# Changes to a minibinder against a tail assembly chaperone

The target was the tail assembly chaperone from *Kitasatospora cheerisanensis* KCTC 2395.

Target sequence: MTNTPVSLAGLMQEAEQTYTGLPIELRAGGTATLLNPVMLDDETREHAVELMAALDAADGTSIGDQVDAVRTALVSVADDQDAVHEEIRDWPVPALLLVLQHYMKAVQLGEASSSSS

Starting binder sequence: DSKKKKKKKRRRIRRRRRRRKKKPKPESEEEIKEELRELIGEFSELLKKLFELIKKSKDDDDKDDEEKIEKLEMKLLKIGRKILVLIFFLFFNR

Folding the sequences together gives this model.
């Protein structure tokens, strides 16, 4: 029905727009992205999944444990893990909660993000 | 025009659907997505309350607000962690 040819570059752009991540501006310079889990390569995704399961099972009891778990989880989905680790290691709790909220919206799991007619 | 008739007794049915939300494991991808939507909504509501409380605390110098802030931060961190775990469960085939 369409006579528009497909290309790898166009398909990759479409995938990035569909499975969006959250870009983070780095104080050290440049940008890193907390990736949508779908965009992680298989090895990175498997490590992130194992980490998330271990964090859930640990059921930390102190606020410090919860903060460390959230920071570790955010780093695990970054396209530049060292840069994100360096950037967020001193973020206060309200900032970590806000970036979590933005990440949840960016990776949006609802149908509304995929219904563009 | 049969879209206007019906549903005057639907309110009672809604109370029955409120049965236990704490399931051990979601059975399908759609159930995981529904649970995520509920948790994300709760997270967003509580985060708004946190920032309102933080703003109030700066204006009022109320020490009870500091204790409430810490409790709410702990709750939000736990919910956020669970949300992240469930996001990744979508790829677990469980």
């Amino acid at each position: 029905m369409t006579n528009t040819p497909v290309s790898l570059a166009g398909l990759m752009q479409e995938a990035e727009q569909t499975y969006t991540g959250l870009p983070i501006e780095l104080r050290a310079g440049g940008t890193a992205t907390l990736l949508n889990p779908v965009m992680l390569d298989d090895e990175t995704r498997e490590h992130a999944v194992e980490l998330m399961a271990a964090l859930d099972a640990a059921d930390g009891t102190s606020i410090g444990d919860q903060v460390d778990a959230v920071r570790t989880a955010l780093v695990s989905v970054a396209d530049d893990q060292d840069a994100v680790h360096e950037e967020i290691r001193d973020w206060p709790v309200p900032a970590l909660l806000l970036v979590l909220q933005h990440y949840m919206k960016a990776v949006q799991l609802g149908e509304a993000s995929s219904s563009s007619s | 025009d049969s879209k206007k008739k019906k549903k005057k007794k639907r309110r009672r049915i809604r109370r029955r659907r409120r049965r236990r939300k704490k399931k051990p494991k979601p059975e399908s991808e759609e159930e995981i997505k529904e649970e995520l939507r509920e948790l994300i909504g709760e997270f967003s509501e509580l985060l708004k309350k946190l920032f309102e409380l933080i703003k109030k605390s700066k204006d009022d110098d109320d020490k009870d607000d500091e204790e409430k802030i810490e409790k709410l931060e702990m709750k939000l961190l736990k919910i956020g962690r669970k949300i992240l775990v469930l996001i990744f469960f979508l790829f677990f085939n469980r």

All structures and outcomes here were predicted by computer, and none was measured in an experiment.

## R37Y + S44L + L47Y

In helix 2 of the starting binder, the initial reference, R37 formed a salt bridge with target E111, S44 hydrogen-bonded to target Q101, and L47 touched target L97, L98 and Q101. The candidate scored far below the reference and was dropped. Y37 bonded to the backbone of target L109, but both original polar links disappeared. Y47 kept target L97 and L98, while binder F51 lost its contacts, possibly displaced by the larger ring.

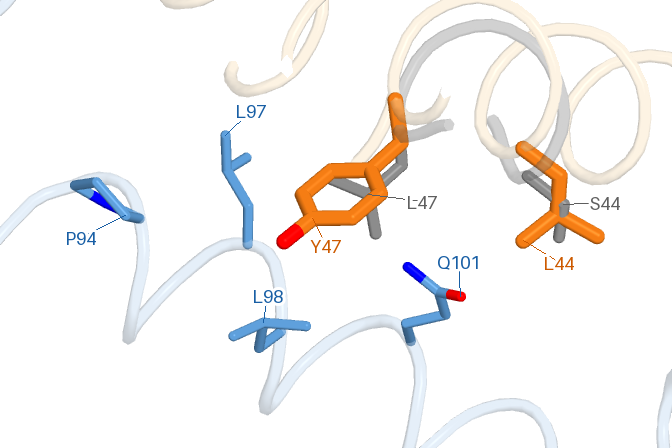
L47Y and S44L near target P94, L97, L98 and Q101, with old side chains gray, new ones orange and target residues blue. The close-ups each come from a single predicted structure, whose polar contacts are dashed; a bond that most other predictions lack is treated as absent in the text.

## F51L + I54R + L77R

Binder F51 and I54 covered target P94, while L77 in helix 3 sat among target I63, Q66, V67, V70, V93 and L97. The predicted loss was large. The candidate could not be placed reliably on the target, perhaps because arginine brought charge into mostly nonpolar surroundings.

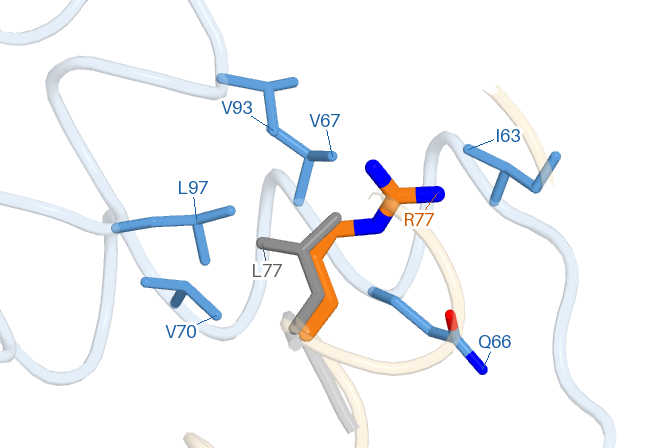
L77R with target I63, Q66, V67, V70, V93 and L97.

## F43M + E70Q + L90D

Binder F43 lay against target L97, Q101 and M104, E70 grazed target I63, and L90 touched target L109. This candidate ranked worse than the reference. M43 contacted target L100 and M104, Q70 stayed peripheral, and D90 had no stable partner. Losing the aromatic ring or the nonpolar leucine could explain the result.

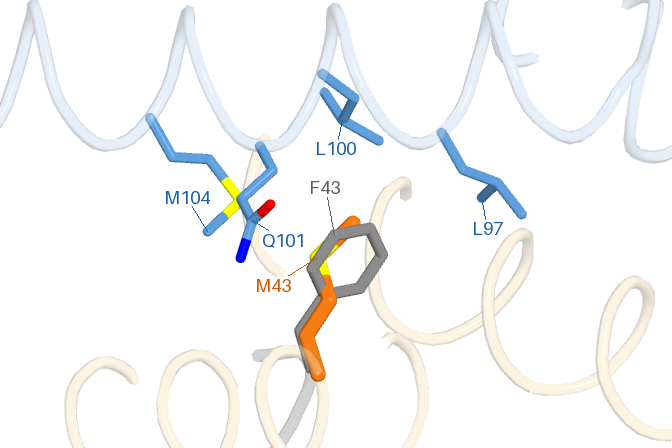
F43M beside target L97, L100, Q101 and M104.

## I54M + L76E + F92L

Binder I54, L76 and F92 touched target P94, L97 and V49, respectively. Predicted affinity was about the same, and the reference was retained. M54 and E76 kept their partners, while L92 moved to target P37 and R45. These positions probably lay near the rim, where even a charge could remain solvated.

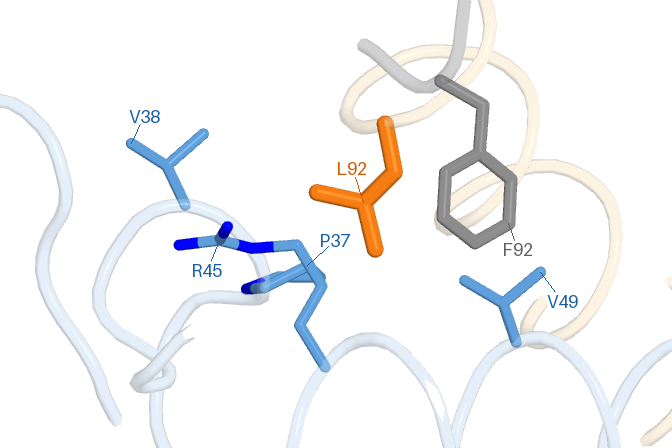
F92L near target P37, V38, R45 and V49, with the old binder superimposed on the new pose.

## F43L + G80Y + F91M

Binder F43 contacted target L97, Q101 and M104, G80 only brushed target L100 and M104, and F91 covered target P37 and V38. The candidate was predicted to bind much more weakly. Y80 added packing and hydrogen bonds to the backbone of target L97 and Q101, and M91 kept its partners. However, L43 retained only target M104, and binder L47 lost target L97. A tyrosine in place of glycine may have crowded its neighbors.

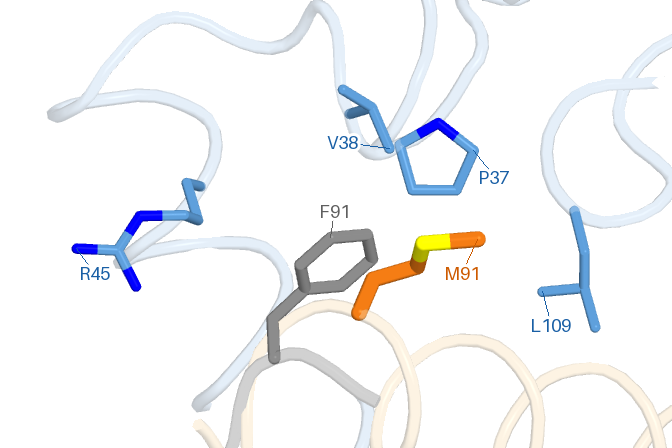
F91M with target P37, V38, R45 and L109.

## L76I + K78E + I83P

In binder helix 3, L76 touched target L97, K78 touched target Q66, and I83 touched target M104. The combination ranked far worse. I76 and P83 kept their partners, but E78 lay near the similarly charged target D59. Repulsion was one plausible cause, and another was proline, which interrupts a helix's backbone hydrogen bonding.

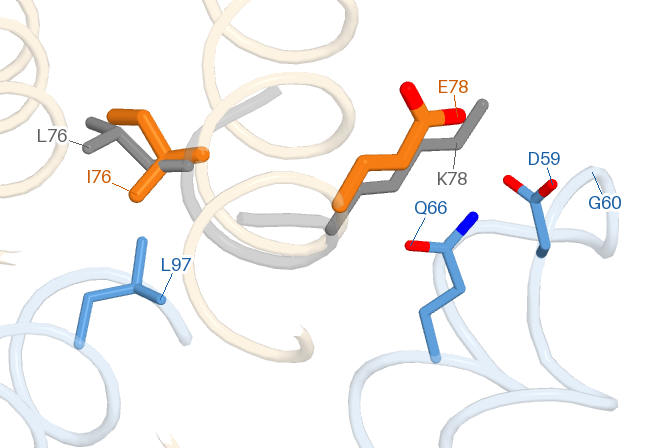
K78E and L76I near target D59, G60, Q66 and L97.

## K33R + F88I + F91L

Binder K33 skimmed target L109, F88 spread across target P37, L40, A48, V49, M52 and V77, and F91 met target P37 and V38. The candidate scored about level with the reference and was not adopted. R33 had no lasting contact, I88 kept target P37, V49 and M52, and L91 kept its partners. Smaller nonpolar residues apparently sufficed, perhaps helped by binder L84 shifting toward target A73 and L74.

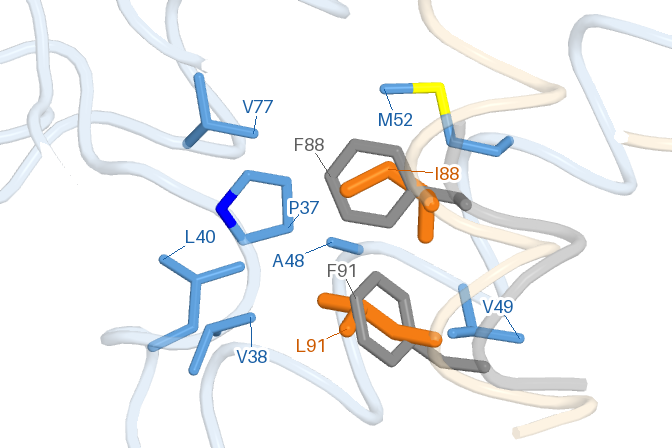
F88I and F91L among target P37, V38, L40, A48, V49, M52 and V77.

## L76Y + L77A + K78L

Binder L76 and K78 touched target L97 and Q66, respectively, flanking L77 in the pocket around target V67 and V70. Predicted affinity was far lower. No dependable bound arrangement emerged. Alanine may have left the pocket underfilled, although the neighboring changes could also have contributed.

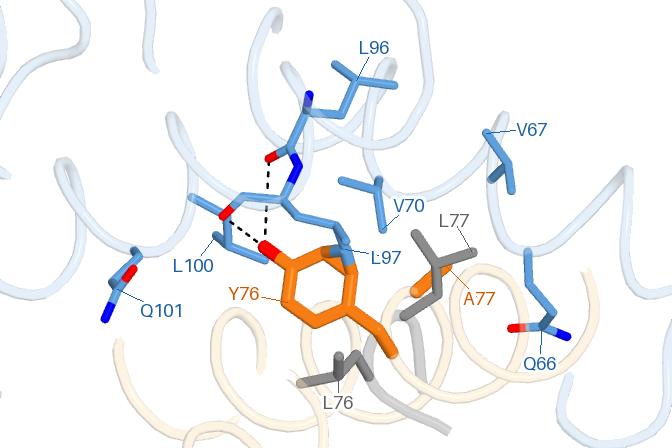
L77A and L76Y with target Q66, V67, V70, L97 and L100.

## L77I + K78I + L90A

Binder L77 reached target I63 within its pocket, K78 met target Q66, and L90 met target L109. The result was a predicted loss. I77 stayed in the pocket but lost target I63, I78 kept target Q66, and A90 made no stable contact. Either isoleucine's different branching or the shortening at position 90 might have loosened the fit.

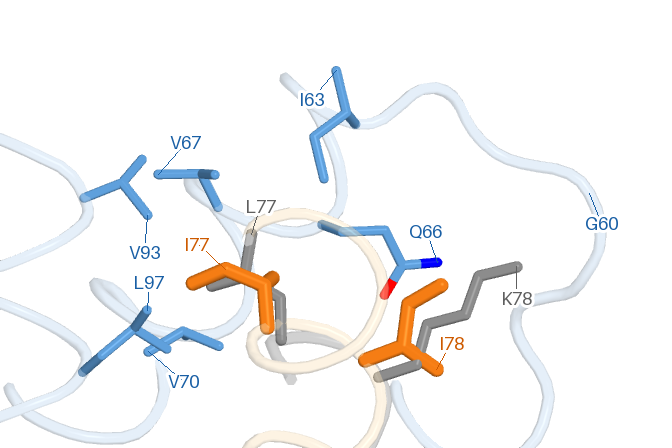
L77I and K78I beside target I63, Q66, V67, V70, V93 and L97.

## R37Y + L47F + F88L

Binder R37 paired with target E111, L47 touched target L97, L98 and Q101, and F88 filled the patch around target P37 and M52. The candidate scored far below the reference. Y37 lost the salt bridge, and L88 retained only target A48. F47 kept its partners, but binder F51 again disengaged. This suggested crowding by a ring at position 47, though both candidates with such a ring also carried R37Y.

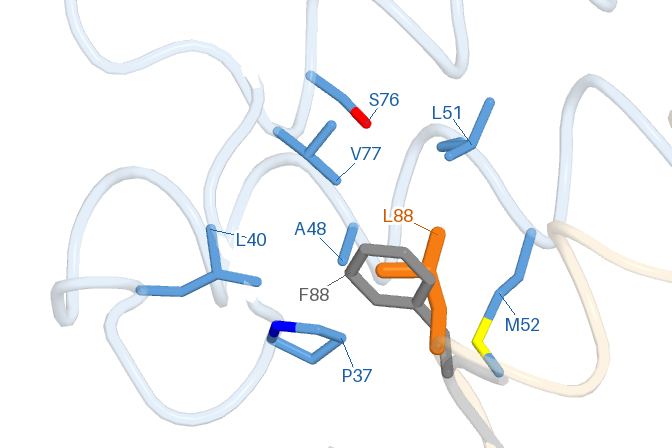
F88L among target P37, L40, A48, L51, M52 and V77.

## S2F + I40Q + S44N

Binder S2 in helix 1 had no stable target contact, I40 grazed target M104, and S44 hydrogen-bonded to target Q101. This candidate was predicted to bind more tightly and became the reference. Q40 gained a hydrogen bond to target Q108, N44 preserved the one to Q101, and F2 remained unengaged. The added polar pairing was a plausible source of the gain, but no change was tested alone.

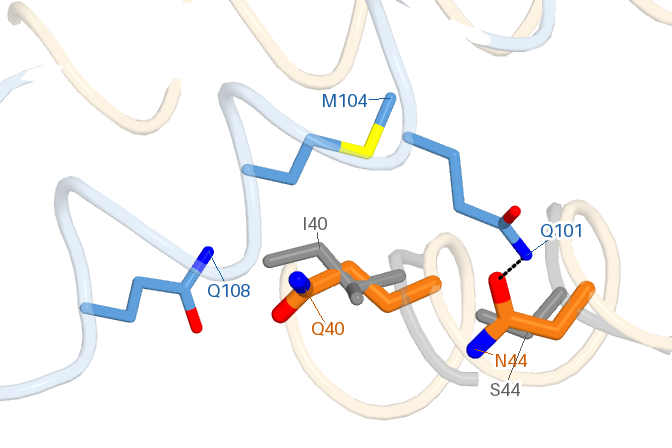
I40Q and S44N with target Q101, M104 and Q108.

## F43I + L77H + F88L

In the new reference, binder F43 rested on target L97, Q101 and M104, L77 occupied the pocket around target V67, and F88 covered the patch around target M52. The changes gave a large predicted loss, and the candidate's placement was uncertain. Polar histidine probably suited the pocket poorly, while the other changes removed aromatic surface.

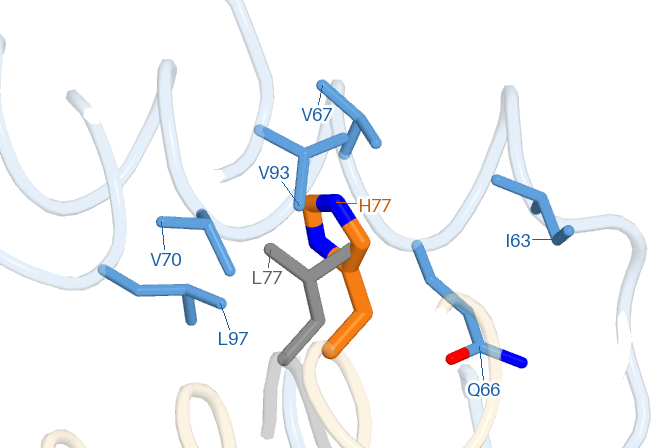
L77H with target I63, Q66, V67, V70, V93 and L97.

## I83M + I87L + F91V

Along binder helix 3, I83 touched target M104, I87 touched target M104 and V107, and F91 touched target P37 and V38. The candidate ranked better and was carried forward as the reference. M83 and V91 kept their partners, while L87 additionally reached target P37 and Y103. Leucine may have bridged these surfaces better, although contacts also shifted elsewhere and its contribution was not isolated.

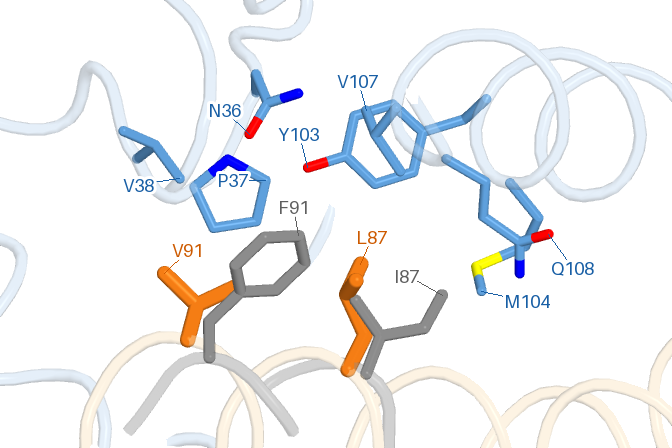
I87L and F91V near target P37, V38, Y103, M104 and V107.

## E31A + L36N + E45K

In binder helix 2, L36 touched target M104, whereas E31 and E45 had no regular partners. Predicted affinity was essentially unchanged, so the reference stood. N36 only brushed target M104, and A31 and K45 stayed unengaged. The leucine contact therefore appeared dispensable.

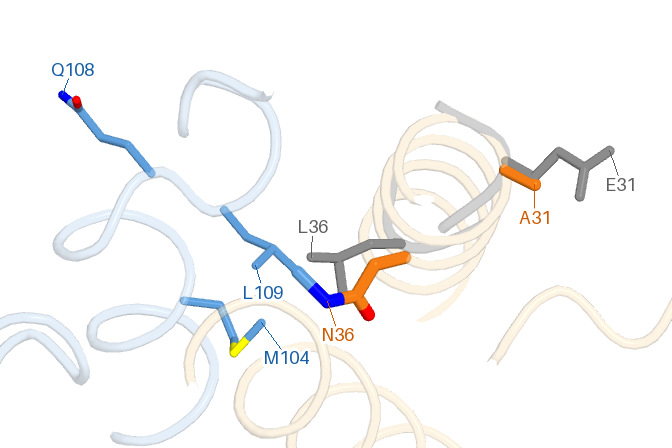
L36N and E31A with target M104, Q108 and L109.

## K5A + K9I + V85L

Binder K5 and K9 in helix 1 made no lasting target contact, while V85 lay against target M52 and L55. The candidate ranked about level with the reference and was set aside. A5 and I9 found no partners, and L85 kept only target M52. Position 85 seemed to tolerate a larger nonpolar residue.

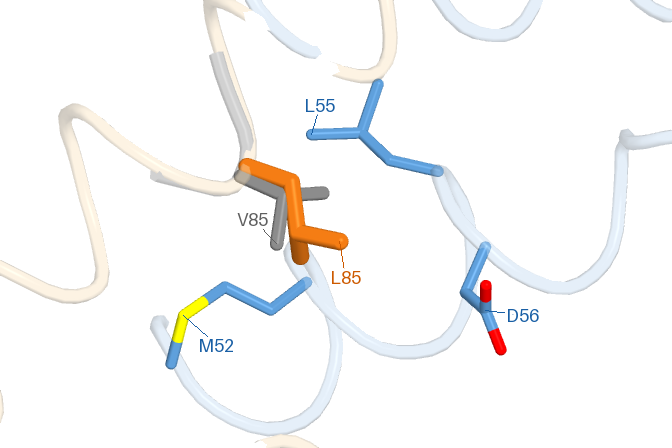
V85L beside target M52, L55 and D56.

## F43I + L76K + L84A

Binder F43 contacted target L97, L100 and Q101, L76 met target L97, and L84 sat against target L55, L100 and Y103. The candidate was predicted to bind far more weakly, and no reliable complex was obtained. Shrinking F43 and L84 together may have hollowed out the packing around target L100, though a cost from K76 could not be excluded.

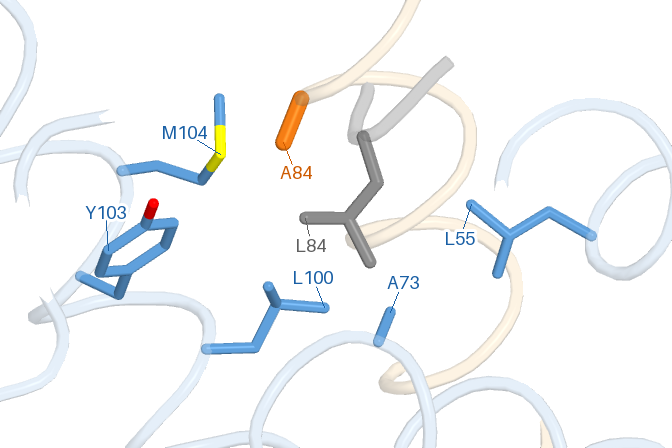
L84A near target L55, A73, L100, Y103 and M104, with the candidate superimposed on the earlier design's pose.

## K48A + R81I + F92V

Binder K48 had no stable partner, and F92 touched target L40, R45 and A48. Binder R81 formed a salt bridge with target D59 and hydrogen bonds to target Q66 and the L55 backbone. The candidate scored about the same, leaving the reference in place. I81 lay against target L55, D56, A69 and V70, V92 made only glancing contact, and binder A48 stayed unengaged. New nonpolar packing may have offset the lost polar bonds.

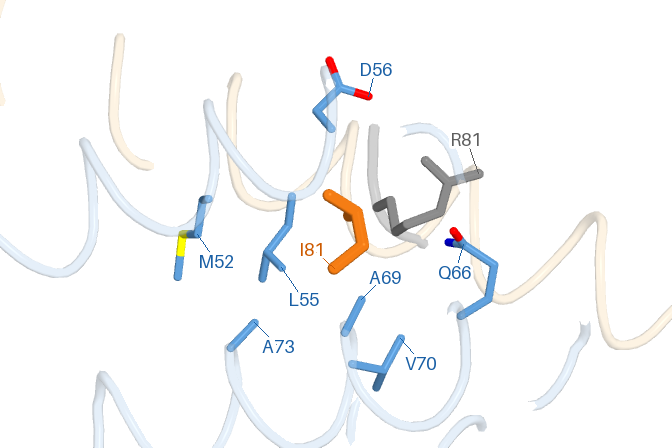
R81I among target M52, L55, D56, Q66, A69, V70 and A73.

## Final design and target preferences

The best design overall carried S2F + I40Q + S44N + I83M + I87L + F91V. It ranked better than the start, and its interface was modelled with confidence.

Final binder sequence: DFKKKKKKKRRRIRRRRRRRKKKPKPESEEEIKEELRELQGEFNELLKKLFELIKKSKDDDDKDDEEKIEKLEMKLLKIGRKMLVLLFFLVFNR

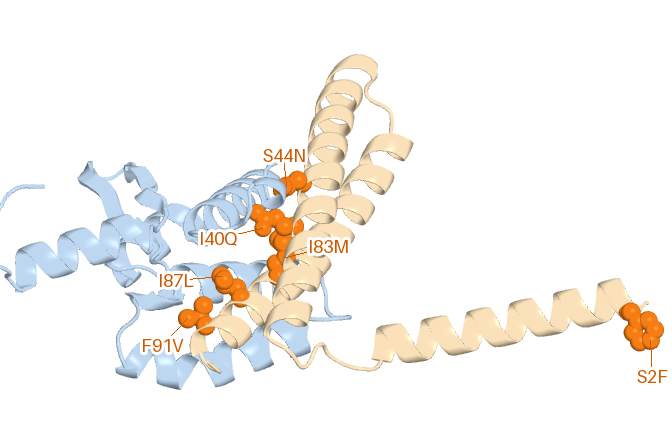
The final complex, with the target pale blue, the binder pale orange and side chains that differ from the start as orange spheres.

Because changes came in groups, preferences at single positions remained inferences. The predictions favored a largely nonpolar face on binder helices 2 and 3. F43, L47 and F51 lined the target helix from P94 to Q101, L77 filled the pocket by target I63 and V67, and L84 met target L55, L100 and Y103. Every candidate that altered F43, L47 or L77 ranked worse.

Around this core, the predictions favored amides at binder positions 40 and 44, although Q40 ended up against target M104 without its earlier hydrogen bond. They also favored methionine, leucine and valine together at 83, 87 and 91. Position 88 accepted phenylalanine or isoleucine, 81 accepted arginine or isoleucine, and 92 tolerated smaller nonpolar residues.

The binder features to avoid, judging by the predicted losses, were charged, polar or very small residues at 77, rings at 47 or 80, proline within helix 3, and an acidic residue near target D59. Tyrosine at 37 and loss of leucine at 84 or 90 also appeared only in candidates with lower predicted affinity.